# Designing a nanobody against a Sphingobium PqqD family chaperone

The target is the HPr-rel-A system PqqD family peptide chaperone from an unclassified Sphingobium.

Target sequence: MTVPTRYRAAPATDLIVRALDDITLIYHRPSSQTHMVASPVPEILDALRTTPLTAPLPEREGPGVGSERSEPPAHATQTPAQILTTLSTHFDLGDPATARPVIAAHLEEMVALGLIHRA

Starting nanobody, numbered sequentially rather than by an antibody scheme: QVQLQESGGGLVQAGGSLRLSCAASGSTLSIYKMGWYRQAPGKEREFVATIAWGGRTKYADSVKGRFTISRDNAKNTVYLQMNSLKPEDTAVYYCAVFTLPRGGGYYQSEYWGQGTQVTVSS

Predicted complex (target, then binder):
């Protein structure tokens, strides 16, 4: 029985980010380490920090009749599948079945560096 | 490490077209940029085009408007569509990929293909 891992961005105050051309430098304050990263790492981090989780009431009724939802939090936890969906709205990642394990491997490496956390 | 498989070179008359492909495999590394470089006999290897993971492209002035680079991130494959070929485009074309450890690291690495010959006759 498998429950998908959920991820959350590290607090913004933990990181100092400086984008260069194709490389981004991230200073992680708690560890005092600087990491050199490239795509898709900055894009994953951005997706976790800017994409809220929508409530589970999808395309049901129109608004205004007892079906309205409150605004979700700015930094909800996300699964690899949700992160992949968000990235795919901006980038061509090809076949989702091929892309998902690649994204998942990146997420675990980012956890190891403290850039994101398991929820 | 990364293994590169190039294809698509050959002989073509001036004004013709060729499409190069390069597939990268065998790596746990992140391929954040891919590209094409070329080397004519007796000359230094020169930049032709690169494409970043997110799709941002760069081209040498000598090929702008004639060549188009693209990539398939799921397959780690880069393509070069070469149109309006000139004899001056004759060279060995090398695929290049640029990597970092997934999550990040302290250095980047470059991997190069064996090259594929493109010959443009008049």

All structures and binding effects described here are computed predictions, not laboratory measurements.

## The CDRs around target Pro40 and Asp22

Round 1 gives the binder leucine in place of Trp53 and tyrosine in place of Lys58, both in CDR2. Trp53 rests on target Ser39, Pro40 and Leu93, while Lys58 forms a salt bridge with target Asp21. Predicted affinity decreases sharply, and the nanobody can no longer be placed reliably. Losing the broad ring, the charge or both could be responsible.

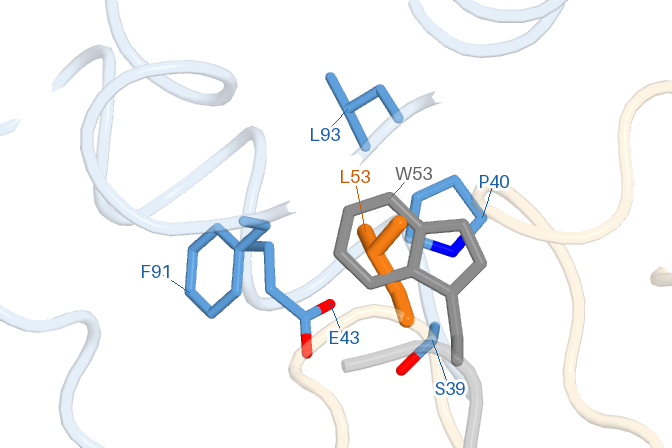
Leucine (orange) in place of binder Trp53 (gray), with target Ser39, Pro40, Glu43, Phe91 and Leu93 in blue. These views use one predicted model apiece and draw its polar contacts as dashes; some don't hold up in repeat predictions, and the text doesn't count them.

Round 2, again from the starting design, puts lysine in place of Trp53, histidine in place of Arg102 and methionine in place of Gly104. In CDR3, Arg102 lies along the target helix at Ala105, His106 and Glu109, and Gly104 grazes target Met36, Val37 and Leu113. The combination is predicted to weaken binding greatly. No dependable pose emerges, though both rounds remove the aromatic ring at position 53, making that loss a suspect.

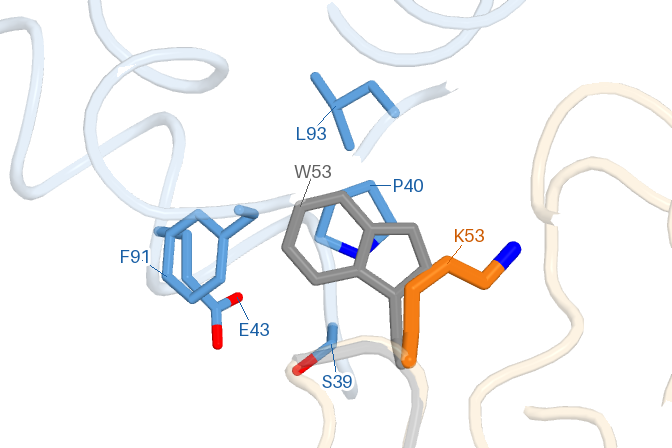
Lysine in place of binder Trp53, superimposed on the earlier pose near target Pro40 and Leu93.

Round 3 tries tyrosine in place of Lys33 in CDR1 and isoleucine in place of Tyr107 in CDR3. Lys33 is salt-bridged to target Asp22, whereas Tyr107 only brushes target Met36. The pair is computed to be unfavorable, so the starting design stands. The binding mode becomes uncertain, with the lost charge pair the likelier cause.

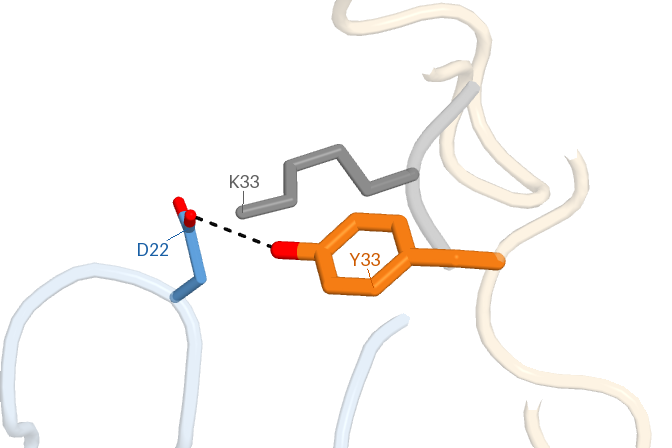
Tyrosine in place of binder Lys33, beside target Asp22.

Round 4 introduces phenylalanine in place of Ser30, tyrosine in place of Trp53 and proline in place of Gln108. Ser30, in CDR1, hydrogen-bonds to the backbone of target Ser39, Trp53 covers the target's Pro40 patch, and Gln108 skims target Met36. Predicted affinity increases greatly, and this becomes the best design so far.

Phe30 now packs against target Pro40, Val102 and His106, Tyr53 against target Pro40, Leu93 and Val102, and Pro108 against target Met36. Binder Gly54 also gains a backbone hydrogen bond with target Asp92. The rings appear to share a largely nonpolar surface, but this round alone cannot apportion credit.

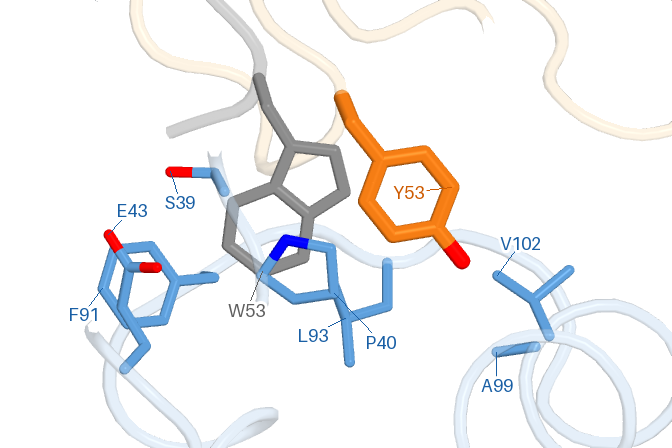
Tyrosine in place of binder Trp53, among target Pro40, Leu93 and Val102.

Round 5 puts serine back in place of Phe30, removing the ring from target Pro40, Val102 and His106. This is predicted to destabilize the complex severely, so Phe30 stays. The serine finds no lasting contact, and the backbone bond from binder Gly54 to target Asp92 disappears. New contacts elsewhere, including a salt bridge from binder Arg102 to target Glu109, do not compensate. Phe30 therefore seems to supply much of the previous gain.

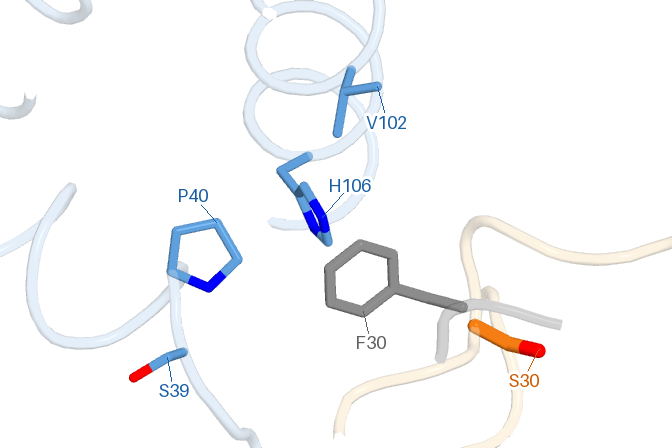
Serine in place of binder Phe30, near target Pro40, Val102 and His106.

## CDR2 and CDR3 beside the target's helices

Round 6 sets isoleucine in place of Gly54, whose contact is that backbone bond to target Asp92. The mutation is predicted to strengthen binding and is carried forward. Ile54 nestles against target Ser39, Pro40, Glu43 and Phe91, probably filling space that glycine leaves empty.

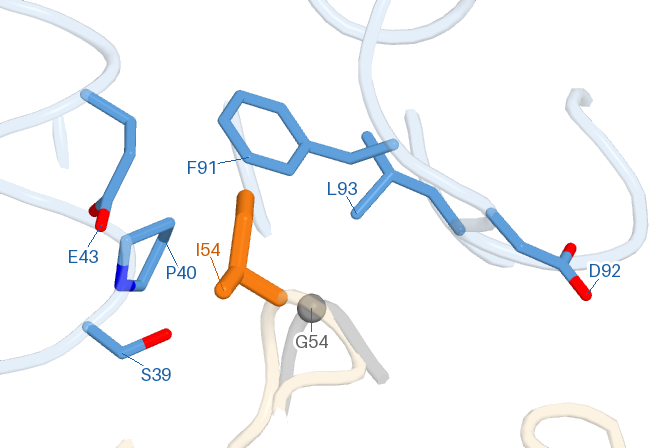
Isoleucine in place of binder Gly54, with target Ser39, Pro40, Glu43 and Phe91.

Round 7 tests serine in place of Arg102, which at this stage leans on target Glu109. Predicted affinity is essentially unchanged, and arginine is retained. Serine touches the same glutamate, suggesting that neither length nor positive charge matters much here.

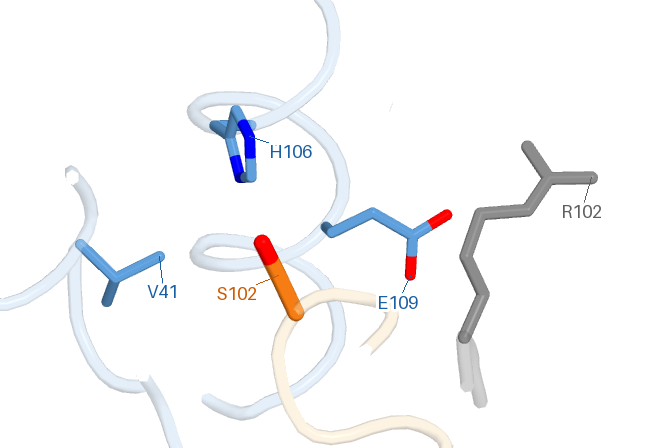
Serine in place of binder Arg102 near target His106 and Glu109, with the earlier binder superimposed on the new pose.

## The CDR1 side of the interface

In round 8 the binder takes valine in place of Phe30, which in the best design so far rests mainly on target His106. The mutation is predicted to impair binding and is dropped. Valine still reaches target Val102 and His106, so contact alone is insufficient. Together with the serine result, this suggests a preference for a large, flat side chain.

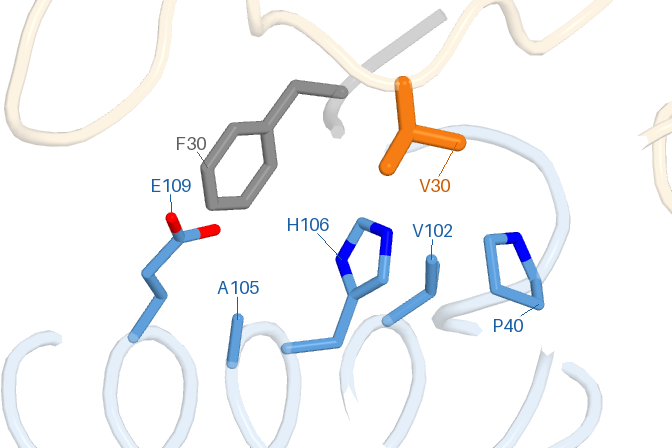
Valine in place of binder Phe30, facing target Pro40, Val102 and His106.

Round 9 puts proline in place of Tyr32, which lies against target Ile23 and Ala38. Predicted affinity decreases, so tyrosine stays. Proline keeps the Ala38 contact but loses Ile23, presumably because it is too short, and it may also constrain the loop.

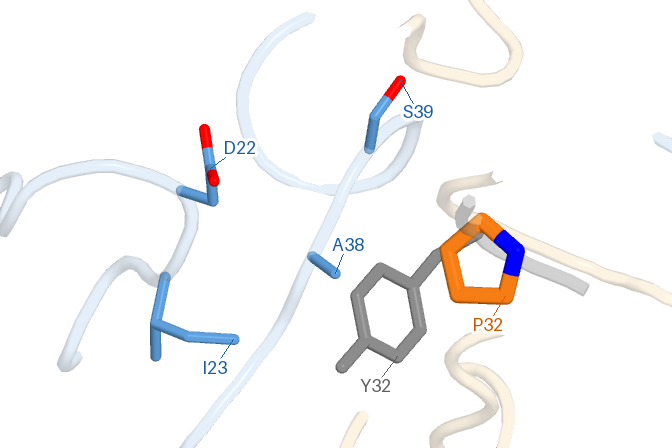
Proline in place of binder Tyr32, near target Ile23 and Ala38.

Round 10 brings arginine in place of Lys33, the salt-bridge partner of target Asp22. The exchange is computed to be unfavorable and is not kept. Arginine preserves both bridge and packing, and binder Leu29 even gains contact with target Ala105, so the contacts do not explain the loss.

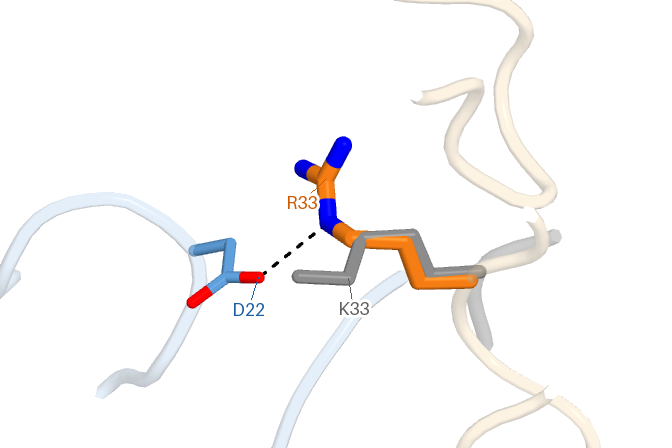
Arginine in place of binder Lys33, beside target Asp22.

Round 11 tries tyrosine in place of Leu29, which has no persistent contact with the target. Predicted affinity holds about level, and leucine remains. Tyrosine finds no steady partner either, as expected for a position at the margin of the interface.

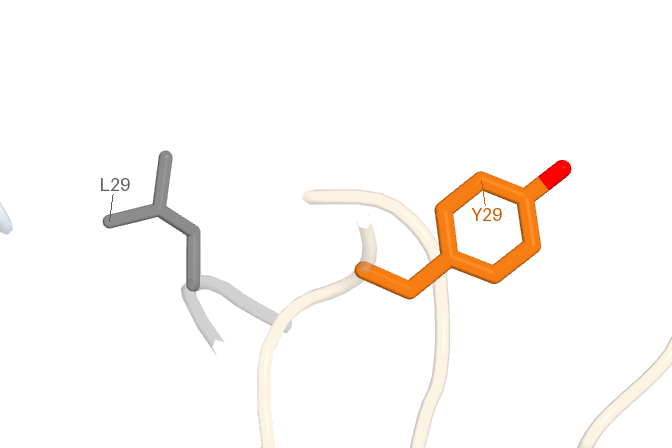
Tyrosine in place of binder Leu29, with the earlier binder superimposed on the new pose and no target residue close enough to draw.

Round 12 places phenylalanine in place of Tyr32, taking the hydroxyl off the ring that meets target Ile23 and Ala38. This is computed to be neutral, and the best design so far keeps tyrosine. Both contacts survive, while hydrogen bonds involving backbone atoms appear from binder Leu29 to target His106 and from binder Tyr53 to target Ser39. Given the proline result, the ring seems to matter more than its hydroxyl.

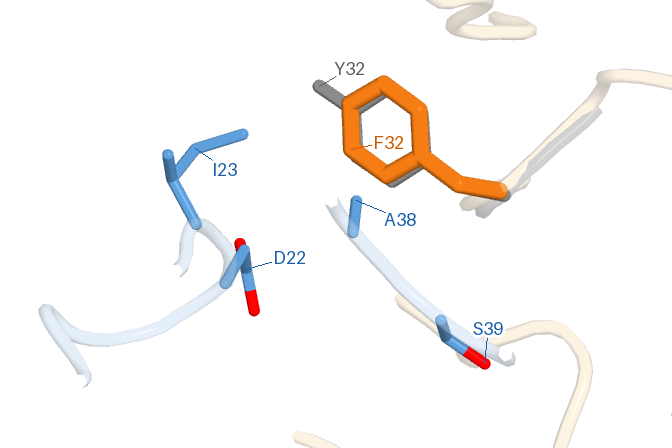
Phenylalanine in place of binder Tyr32, near target Ile23 and Ala38.

## CDR2 and CDR3 along the target's loops and strand

Round 13 combines serine in place of Ala52 with lysine in place of Tyr107. Ala52 scarcely reaches target Ser39, and Tyr107 has no consistent partner. Together they are predicted to improve binding, and both enter the best design so far. Neither new residue holds a steady contact with the target, leaving the gain unexplained and assignable to neither alone.

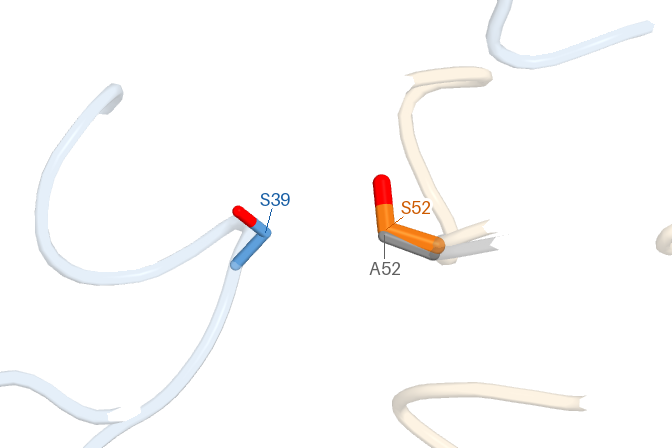
Serine in place of binder Ala52, near target Ser39.

Round 14 has threonine in place of Ile54, isoleucine in place of Lys58 and leucine in place of Arg102. Ile54 occupies the target's Pro40 and Phe91 patch and bonds to the Asp92 backbone. Lys58 now bridges target Asp21 and Asp22, and Arg102 lies on target Ala105, His106 and Glu109. The set is predicted to destabilize the complex and is discarded.

Thr54 stays on the patch and hydrogen-bonds to target Ser39 and Glu43, but loses the Asp92 bond. Leu102 keeps the helix contacts, while Ile58 disengages. The lost salt bridges are a plausible cause, although a more polar position 54 could contribute.

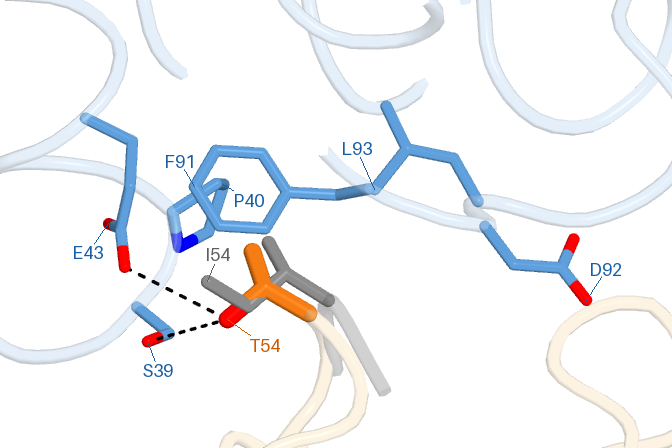
Threonine in place of binder Ile54, with target Ser39, Glu43, Phe91 and Asp92.

Round 15 puts isoleucine in place of Leu100, a CDR3 residue resting on Val37 of a target strand. There is no appreciable change in predicted affinity, and leucine stays. Isoleucine makes the same contact, so either aliphatic shape apparently serves.

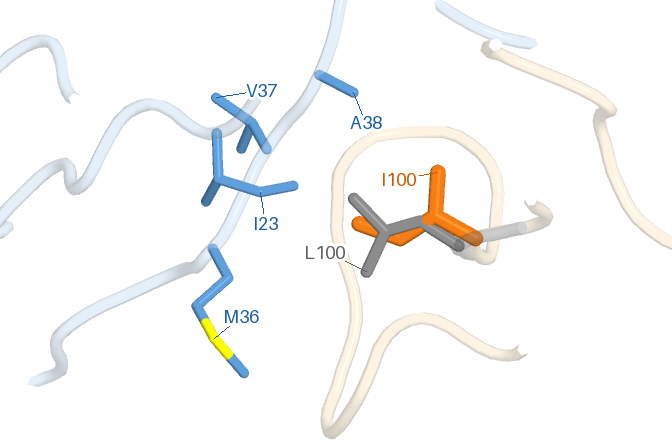
Isoleucine in place of binder Leu100, near target Ile23, Met36, Val37 and Ala38.

## The interface as a whole

The best design overall comes from round 13. It carries Phe30, Ser52, Tyr53, Ile54, Lys107 and Pro108, and its predicted affinity is far above that of the starting nanobody.

Final sequence: QVQLQESGGGLVQAGGSLRLSCAASGSTLFIYKMGWYRQAPGKEREFVATISYIGRTKYADSVKGRFTISRDNAKNTVYLQMNSLKPEDTAVYYCAVFTLPRGGGYKPSEYWGQGTQVTVSS

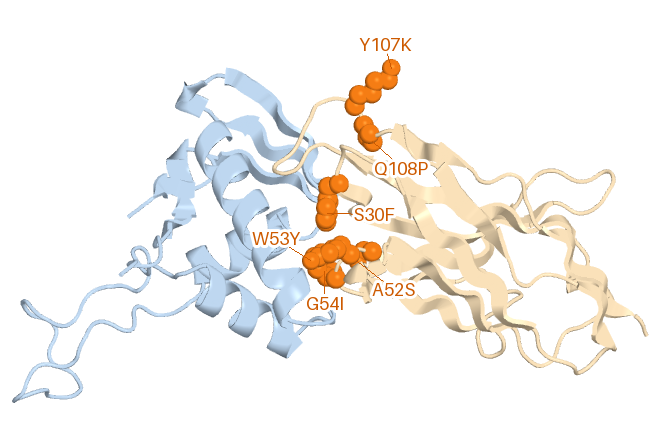
The final complex, with the target pale blue, the binder pale orange and side chains that differ from the start as orange spheres.

The predictions favor a binder that covers the surface around target Pro40, Phe91, Leu93, Val102 and His106, using phenylalanine at binder position 30, isoleucine at 54 and probably an aromatic ring at 53. Opposite target Asp21 and Asp22 they favor lysines at 33 and 58, although position 58 is never varied alone. Binder position 32 suits tyrosine or phenylalanine against target Ile23 and Ala38.

Along the target strand, binder position 100 accepts leucine or isoleucine, while target Met36 takes a backbone hydrogen bond from binder Gly105 and packing from binder Pro108. Binder positions 29 and 102 appear more tolerant, and Ser52 and Lys107 are supported only as a pair.

The predictions argue against small side chains at binder position 30, proline at 32 and arginine at 33, and, less certainly, against removing the ring at 53 or the positive charge at 33 or 58.